Student: The target is a bacterial cysteine dioxygenase, and the binder is a small helical protein of 73 residues. What surface does the binder cover? These are the two starting sequences.
Target sequence: MKTKKEHAAIPQDLESLISALSEGERTTYNHLMHAIKFTPTILEKYASWSDTCYTRNCIVDTEKYELILICWCAGQATPIHDHDGEECWVKVISGAFKETIYKADDIGILQFERMGISNVNEVTYMKDFMGFHTLENISGEKCMSLHLYAKPIRKCRVFDVESETFADKQLGYDTRA
Starting binder: MSRSGGGTPAAREERRYEIRRLSRRFKNKLGFIKASAEMLDNPALRDYFIAEIRKNTALAIRLLRMLIAVLRQ

Folding the sequences together gives this model.
């Protein structure tokens, strides 16, 4: 008996990826995100850039999933944050990223867990029980990453390093398709 | 301020919290240093990670000094 994963065609463009995500179940998302190989050209119409902060550019926002393009000038990074309990896949479209992962201990103090480098076409996966993370563009130039959330994320917790406290942050988009 | 209060319940609880907090932050800097050192074989990123090691070593030393000061209270 064949499985749906074995029959899934690899999406060759963004429209095909959106169709596959919309028609498929959450169980196909990991395969799809690992399988795609998109260039920046495919995504350029969604791109926007800011010298002061990375941008969140909405491609799809539905009840089922959220797909966004994040654009990073050199050295831009997220704060330490979570994903409101939802699964997230981050695909590197261009450049290189440093990801640092933390977990809170039993009294809420953050503990470093690991650090990794992600290069073009590599995917990182995040689920709530895996903790908090940062992403940083370490490539020295503008770069892009494609983010899939298994449910839309409207808020997250952000750790303020200076006060050593968590705060809720409402999430929005810099652009919408 | 406050060296006379070392024996009160509140002062002891605050001291224990600080020891845990500083210990965690110190361990985190050591983790960053170790992970950065593992990246030094990549020529493209070597200078970046050398700078990270230098920064986090300085921070780790500072945190250790703070921890020692709390332990001596």
């Amino acid at each position: 008996m064949k499985t749906k994963k074995e029959h899934a065609a690899i999406p060759q463009d963004l429209e095909s990826l959106i169709s596959a995500l919309s028609e498929g179940e959450r169980t196909t998302y990991n395969h799809l995100m690992h399988a795609i190989k998109f260039t920046p050209t495919i995504l350029e119409k969604y791109a926007s850039w800011s010298d002061t902060c990375y941008t969140r550019n909405c491609i799809v926002d539905t009840e089922k999933y959220e797909l966004i393009l994040i654009c990073w000038c050199a050295g831009q990074a997220t704060p330490i944050h979570d994903h409101d309990g939802e699964e997230c896949w981050v695909k590197v479209i261009s450049g290189a990223f440093k990801e640092t992962i933390y977990k809170a201990d039993d009294i809420g103090i953050l503990q470093f867990e690991r650090m990794g480098i992600s290069n073009v076409n590599e995917v990182t996966y995040m689920k709530d029980f895996m903790g908090f993370h940062t992403l940083e563009n370490i490539s020295g130039e503008k770069c892009m990453s494609l983010h899939l959330y298994a449910k839309p994320i409207r808020k997250c917790r952000v750790f303020d390093v200076e006060s050593e406290t968590f705060a809720d942050k409402q999430l929005g988009y810099d652009t919408r398709a | 301020m406050s060296r006379s209060g070392g024996g009160t319940p509140a002062a002891r609880e605050e001291r224990r919290y600080e020891i845990r907090r500083l210990s965690r932050r110190f361990k985190n800097k050591l983790g960053f240093i170790k992970a950065s050192a593992e990246m030094l074989d990549n020529p493209a990123l070597r200078d970046y990670f050398i700078a990270e090691i230098r920064k986090n070593t300085a921070l780790a030393i500072r945190l250790l000094r703070m921890l020692i000061a709390v332990l001596r209270q």

Tutor: Mostly a patch of neighboring strands with short loops at the edge. One end is acidic, with the target's Asp105, Asp106 and Glu164. The middle is greasier, running through Ile107, Ile109, Phe112, Met115 and Ile117, and beyond it lie Lys98, Glu136 and Ile138. The binder's first helix crosses the acidic end and the middle, while its second helix reaches Lys98 and Glu136. Keep in mind that both the structures and the verdicts on stronger, weaker or unchanged binding come from computation, not from measurement.

Student: First trial: asparagine 28 to phenylalanine. Is this predicted to give the target a stronger partner than the starting design, which is the current lead?

Tutor: No, a weaker one is predicted, so the start remains the lead. Asn28 sits mid-helix 1, where its side chain hydrogen-bonds to the backbone of the target's Leu110 and Phe112. Phe28 instead lies against Tyr102, Gln111 and Val161. A likely reason is that a phenylalanine side chain cannot form those hydrogen bonds. Nearby, Arg20 and Arg24 also lose their salt bridges to Asp106 and Asp105, though Arg24 finds Glu164.

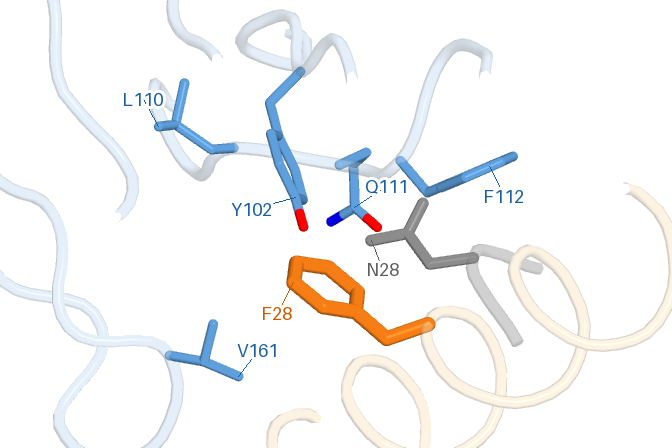
Asparagine 28 to phenylalanine, with the old side chain in gray, the new one in orange and the target's Tyr102, Leu110, Gln111, Phe112 and Val161 in blue. Throughout, dashed lines are the polar contacts of just the one model drawn; the discussion ignores those that don't recur across predictions.

Student: Now two edits together: asparagine 28 to proline and leucine 45 to methionine. Is this variant's predicted binding weaker than the current lead's, or stronger?

Tutor: Much weaker, by the prediction, and the lead stands. Pro28 keeps contact with the target's Phe112 but loses the hydrogen bonds to the Leu110 and Phe112 backbone, which its side chain cannot make. Position 45 is in the loop between the helices; Met45 still touches Ile138 but no longer Ile117. The edits came as a pair, so the damage can't be divided between them.

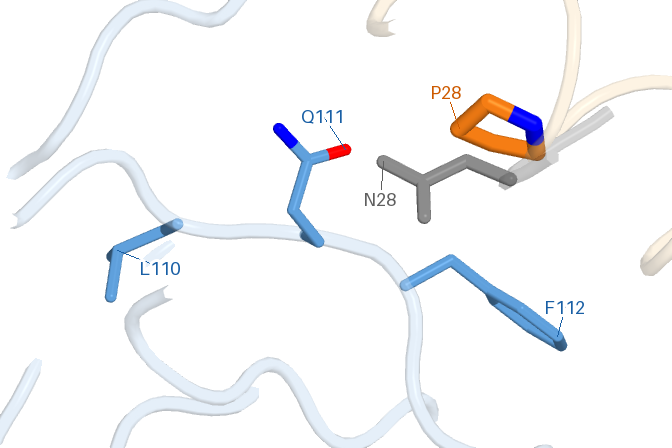
Asparagine 28 to proline, beside the target's Leu110, Gln111 and Phe112.

Student: Following arginine 25 to lysine, how does the binder compare with the current lead?

Tutor: It is predicted to bind better, and it becomes the new lead. Residue 25 is on helix 1, facing the target's Glu164. Arginine made a salt bridge there and lysine makes one too, so the charge pairing is preserved. Tyr17 gains contact with Ile109, while Arg20 loses its salt bridge to Asp106. These contacts don't clearly explain the gain.

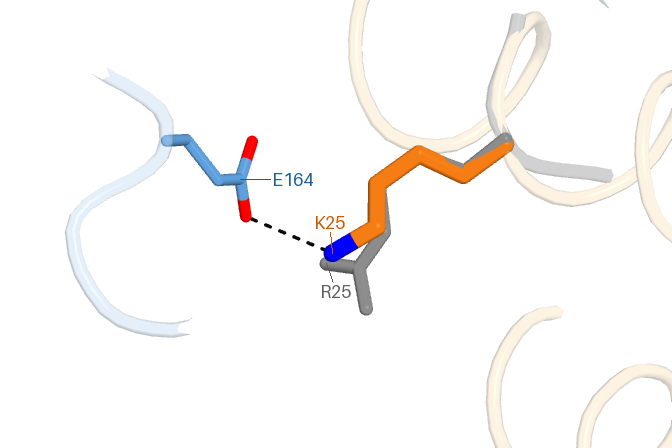
Arginine 25 to lysine, facing the target's Glu164.

Student: With Lys25 in place, how would tyrosine 48 to aspartate change the binder's engagement with the target?

Tutor: It is predicted to weaken engagement severely, so the Lys25 design stays in the lead. Tyr48, on helix 2, hydrogen-bonds to the target's Lys98 and Glu136 and lies against Lys98 and Ile138. Asp48 keeps only a faint touch on Ile138. The probable reason is size: aspartate is much smaller than tyrosine and leaves most of that contact unfilled.

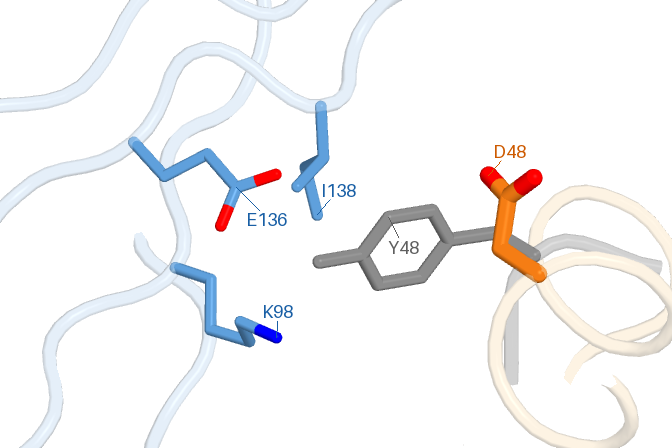
Tyrosine 48 to aspartate, near the target's Lys98, Glu136 and Ile138.

Student: Perhaps a longer acid behaves differently. Is the tyrosine 48 to glutamate variant predicted to hold on to the target more tightly?

Tutor: Seemingly not; its grip is predicted to loosen greatly, and the lead is unchanged. Glu48 does rest against Ile138, but both hydrogen bonds are gone and its negative charge now sits close to the target's Glu136. Repulsion between those like charges probably contributes. Arg20 regains its salt bridge to Asp106, which evidently doesn't compensate.

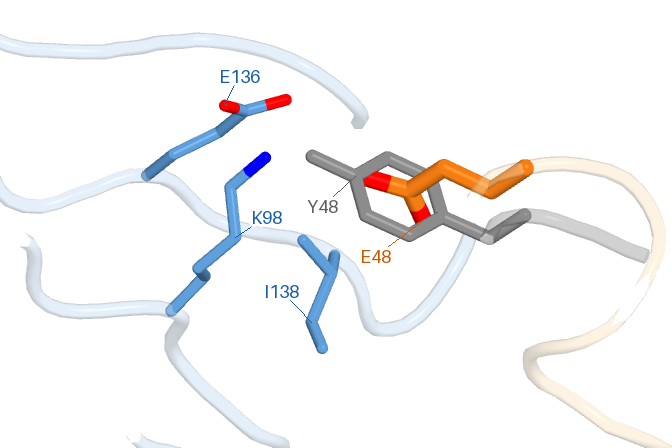
Tyrosine 48 to glutamate, near the target's Lys98, Glu136 and Ile138.

Student: Then a positive charge: arginine 20 to isoleucine together with tyrosine 48 to arginine. Does predicted binding go down?

Tutor: Yes, the prediction goes down, and the lead holds. Arg48 still packs against Ile138 but loses the hydrogen bonds to Lys98 and Glu136; its charge matches that of Lys98, which may be unfavorable. On helix 1, Arg20 lay along the target's Ile107, and the shorter Ile20 only grazes it. The shares of the two edits can't be separated.

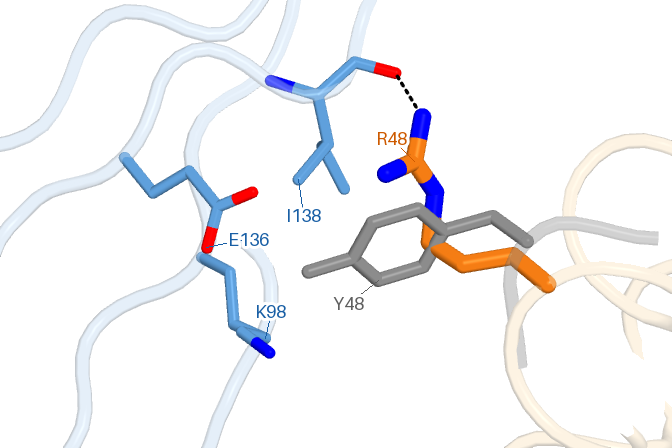
Tyrosine 48 to arginine, near the target's Lys98, Glu136 and Ile138.

Student: What about proline 43 to glycine with alanine 51 to glycine? Is the result predicted to be a stronger partner than the current lead?

Tutor: No, an equivalent one, according to the prediction, and the lead is kept. Residue 43 is in the loop and residue 51 on helix 2. Neither has a steady contact with the target before or after the edit, which fits the lack of change.

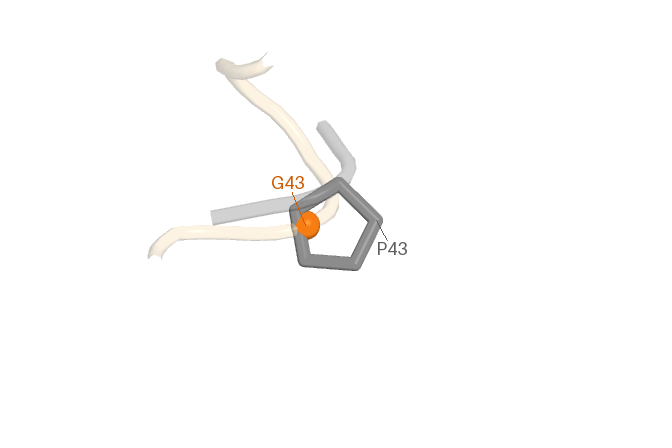
Proline 43 to glycine, with no target residue close enough to be drawn.

Student: Is glutamate 14 to glutamine expected to make binding weaker than the current lead's, or stronger?

Tutor: Probably neither; the two are predicted to be roughly equal, so the lead stays. Residue 14, early in helix 1, has no steady target contact with either side chain. Arg20 picks up a salt bridge to Asp106 in this model, but without a visible benefit.

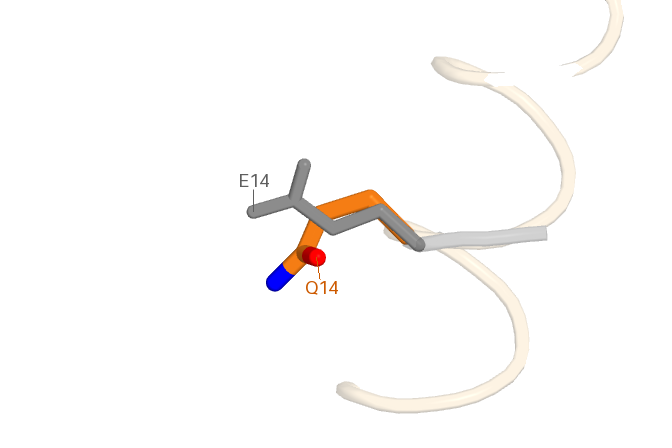
Glutamate 14 to glutamine, with no target residue close enough to be drawn.

Student: Next, arginine 21 to methionine, with lysine 25 returned to arginine. How does that compare with the current lead?

Tutor: It is predicted to bind far worse, and the lead remains. On helix 1, Arg21 forms a salt bridge with the target's Glu164 and also touches Ile109. Met21 keeps Ile109 only, since an uncharged side chain cannot form a salt bridge with the glutamate. Arg25 does keep its own salt bridge to Glu164. The lost charge at 21 is a plausible cause, but the second edit clouds it.

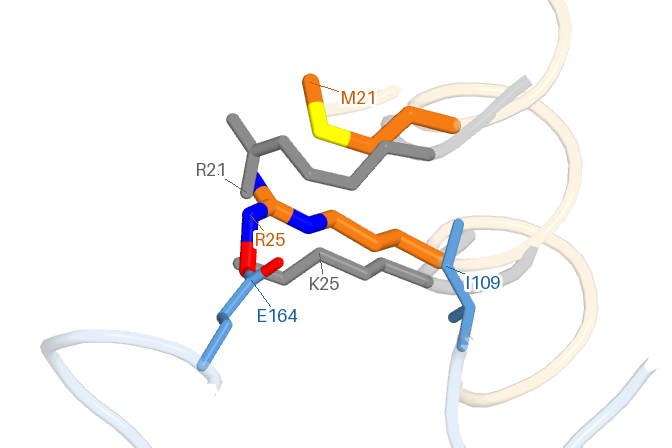
Arginine 21 to methionine and lysine 25 to arginine, near the target's Ile109 and Glu164.

Student: How would lysine 25 to tyrosine change engagement with the target?

Tutor: The prediction leaves engagement about unchanged, so Lys25 is retained in the lead. Tyr25 swaps the salt bridge to Glu164 for a hydrogen bond to the same residue, and adds contact with Ile109. One interaction may simply offset the other: tyrosine is uncharged, but it is polar at its tip and has a broad ring.

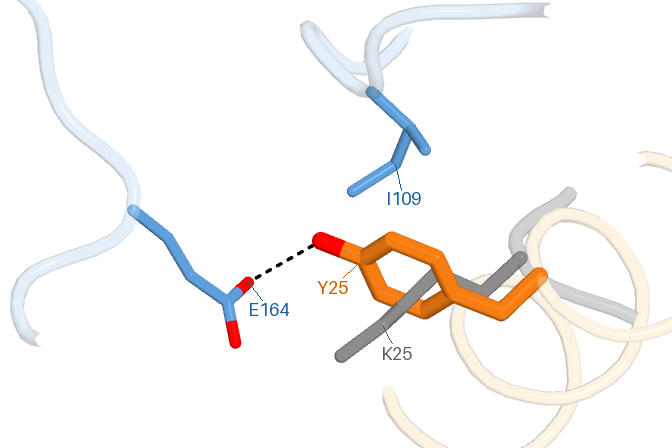
Lysine 25 to tyrosine, near the target's Ile109 and Glu164.

Student: Now phenylalanine 32 to leucine with methionine 39 to glutamate. Is this variant predicted to hold on more tightly?

Tutor: Seemingly yes; it is predicted to bind better and becomes the new lead. Both positions are on helix 1. Phe32 reached the target's Thr100, Tyr102 and Phe112, whereas Leu32 meets only Phe112. Met39 touched Met115 and Ile117, and Glu39 keeps just Met115. Arg20 gains a salt bridge to Asp106, but the contacts otherwise shrink, so they don't really explain the gain. Nor can either edit claim it alone.

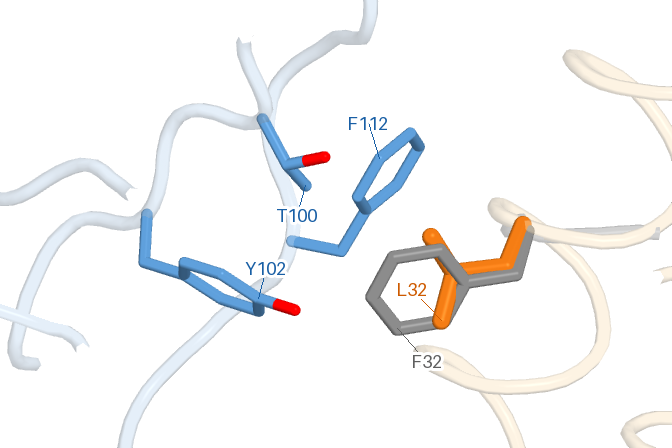
Phenylalanine 32 to leucine, near the target's Thr100, Tyr102 and Phe112.

Student: On that new lead, take asparagine 28 to glycine and tyrosine 48 to valine. Does the predicted binding go down?

Tutor: Yes, the prediction drops a long way, and the lead is unchanged. Gly28 has no side chain to bond with the backbone of Leu110 and Phe112, and Val48 cannot hydrogen-bond to Lys98 or Glu136. Each is left with only slight contact. Losing polar partners at both sites is the likely reason, though the pair doesn't show which loss matters more.

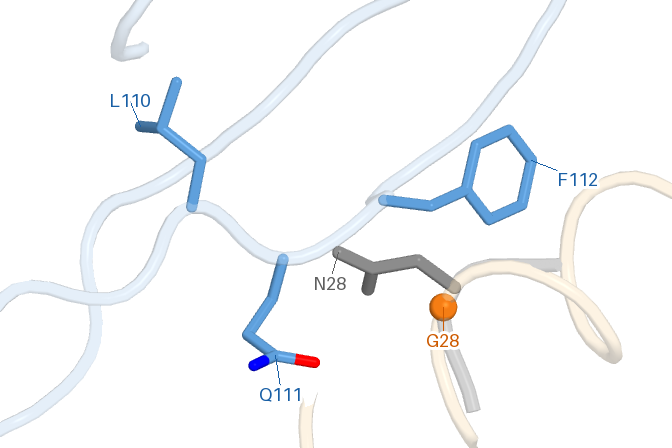
Asparagine 28 to glycine, near the target's Leu110, Gln111 and Phe112.

Student: Glutamate 14 to glutamine again, this time on the new lead. Is it predicted to be a stronger partner now?

Tutor: No, an equivalent one is predicted, as on the earlier lead, and nothing is carried forward. Residue 14 still makes no steady contact with the target in either form, so the repeat agrees with the first result.

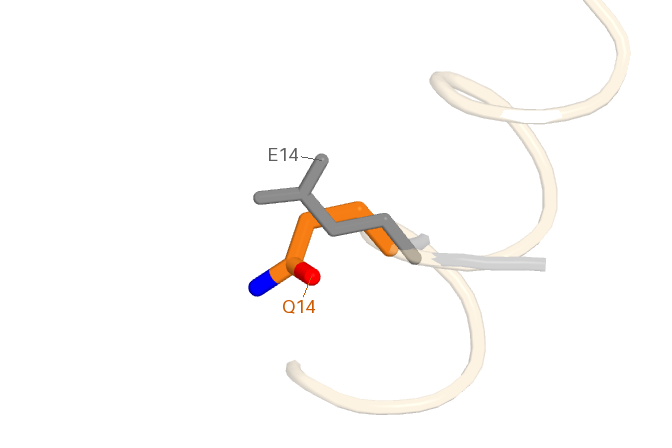
Glutamate 14 to glutamine on the newer lead, with no target residue close enough to be drawn.

Student: For leucine 32 to methionine with phenylalanine 49 to tryptophan, is the predicted binding weaker than the current lead's, or stronger?

Tutor: Weaker, by the prediction, so the lead stays. Met32 gains the target's Tyr102 while keeping Phe112. On helix 2, Phe49 lies against Lys98, Met115, Ile117 and Ile138; Trp49 keeps the first three and loses Ile138. Perhaps the larger ring system fits less well there, but the edits were made together and the cause is uncertain.

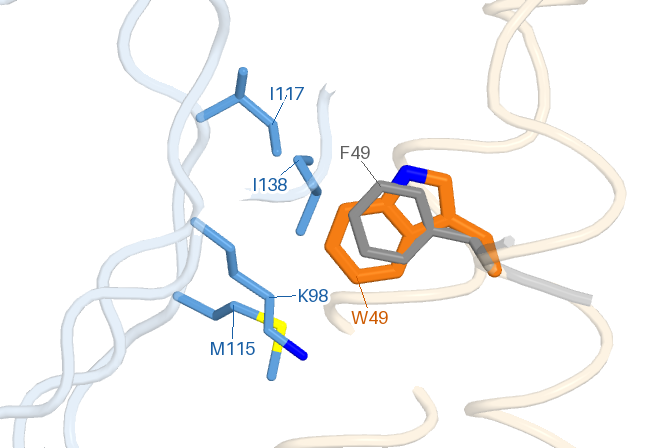
Phenylalanine 49 to tryptophan, near the target's Lys98, Met115, Ile117 and Ile138.

Student: Following arginine 20 to glutamine and glutamate 52 to aspartate, how does the binder compare?

Tutor: It is predicted to bind worse than the current lead, which is kept. In this lead Arg20 has salt bridges to both Asp105 and Asp106. Gln20 still touches Ile107 but, being uncharged, loses both bridges, a reasonable explanation for the drop. On helix 2, Asp52 keeps the salt bridge to Lys98, though its shorter side chain may still have a cost.

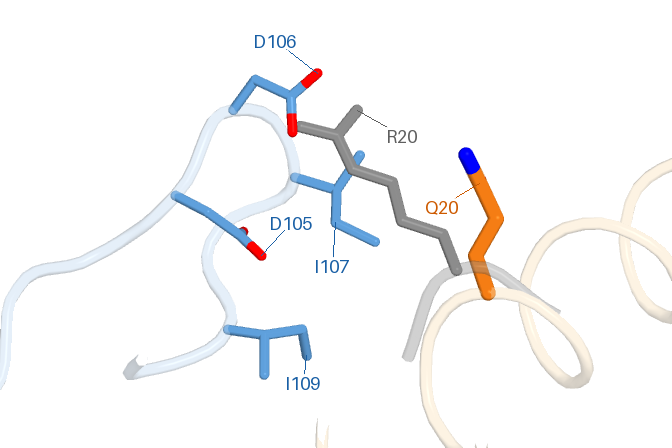
Arginine 20 to glutamine, near the target's Asp105, Asp106, Ile107 and Ile109.

Student: How would arginine 24 to glutamine with aspartate 47 to asparagine change engagement?

Tutor: It is predicted to strengthen engagement, and this variant becomes the new lead. On helix 1, Arg24 had a salt bridge to Asp105, a hydrogen bond to Gln111 and contact with Ile109. Gln24 gives up only the salt bridge; its polar side chain can still hydrogen-bond to Gln111. Residue 47, on helix 2, has no steady target contact in either form. The contacts suggest why the loss is tolerated, not why binding should improve.

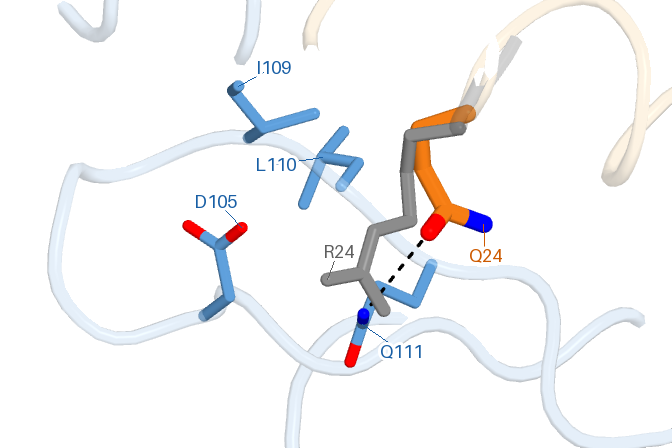
Arginine 24 to glutamine, near the target's Asp105, Ile109, Leu110 and Gln111.

Student: And arginine 21 to glutamate with glutamate 52 to alanine? Is that predicted to hold the target more tightly?

Tutor: Seemingly not; its grip is predicted to loosen, and the lead stands. Glu21 replaces a salt bridge to the target's Glu164 with a like charge beside it, so repulsion is a likely factor. Ala52 has no steady contact, and the salt bridge to Lys98 disappears. Either loss could matter.

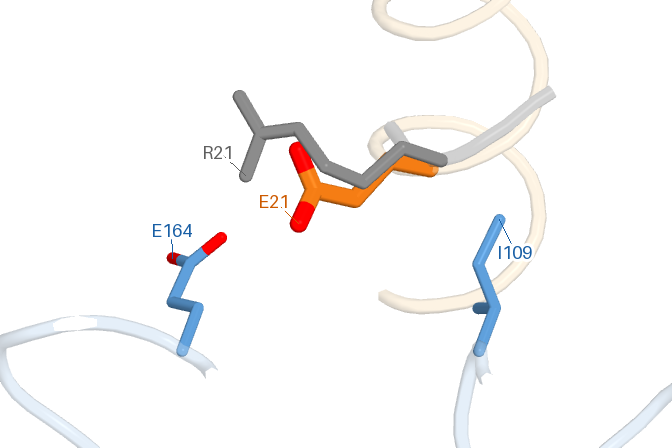
Arginine 21 to glutamate, near the target's Ile109 and Glu164.

Student: Which design is the best overall, then?

Tutor: The one carrying Gln24, Lys25, Leu32, Glu39 and Asn47, predicted to bind far better than the start.
Best design: MSRSGGGTPAAREERRYEIRRLSQKFKNKLGLIKASAEELDNPALRNYFIAEIRKNTALAIRLLRMLIAVLRQ

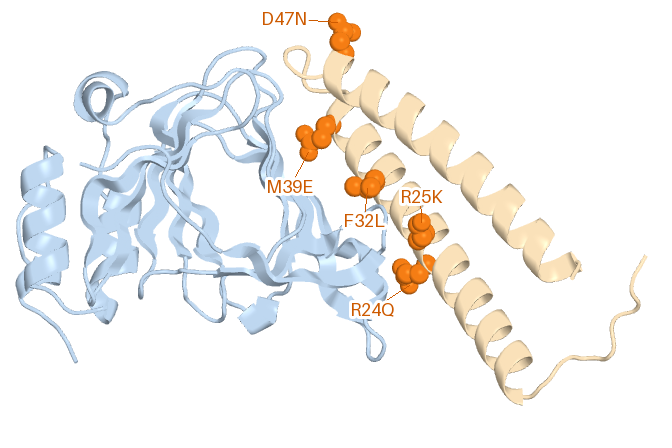
The whole complex, with the target in pale blue, the binder in pale orange and the side chains that differ from the start as orange spheres.

Student: So what does this target want from a binder?

Tutor: The predictions favor asparagine at 28, bonded to the strand backbone; phenylalanine alone is worse there, and proline and glycine fail in paired edits. They favor tyrosine at 48, which serves Lys98, Glu136 and Ile138 together. Either acid alone is much worse, and arginine and valine do poorly in pairs.

Facing the acidic end, positive charge looks useful at 20 and 21, though every test there was paired. Position 25 is more flexible: lysine beats arginine, and tyrosine matches lysine. Position 24 doesn't seem to need its charge, since glutamine came with a gain, shared with the edit at 47.

For the greasy middle, leucine at 32 and glutamate at 39 are favored as a pair, so more contact is not always better. Keeping phenylalanine at 49, leucine at 45 and glutamate at 52 is the cautious choice, as changes there appeared only in losing pairs. Positions 14, 43 and 51 seem free to vary, at least for the edits tried. Above all, the predictions advise against negative charge near Glu136 or Glu164, and against giving up the hydrogen bonds of Asn28 and Tyr48.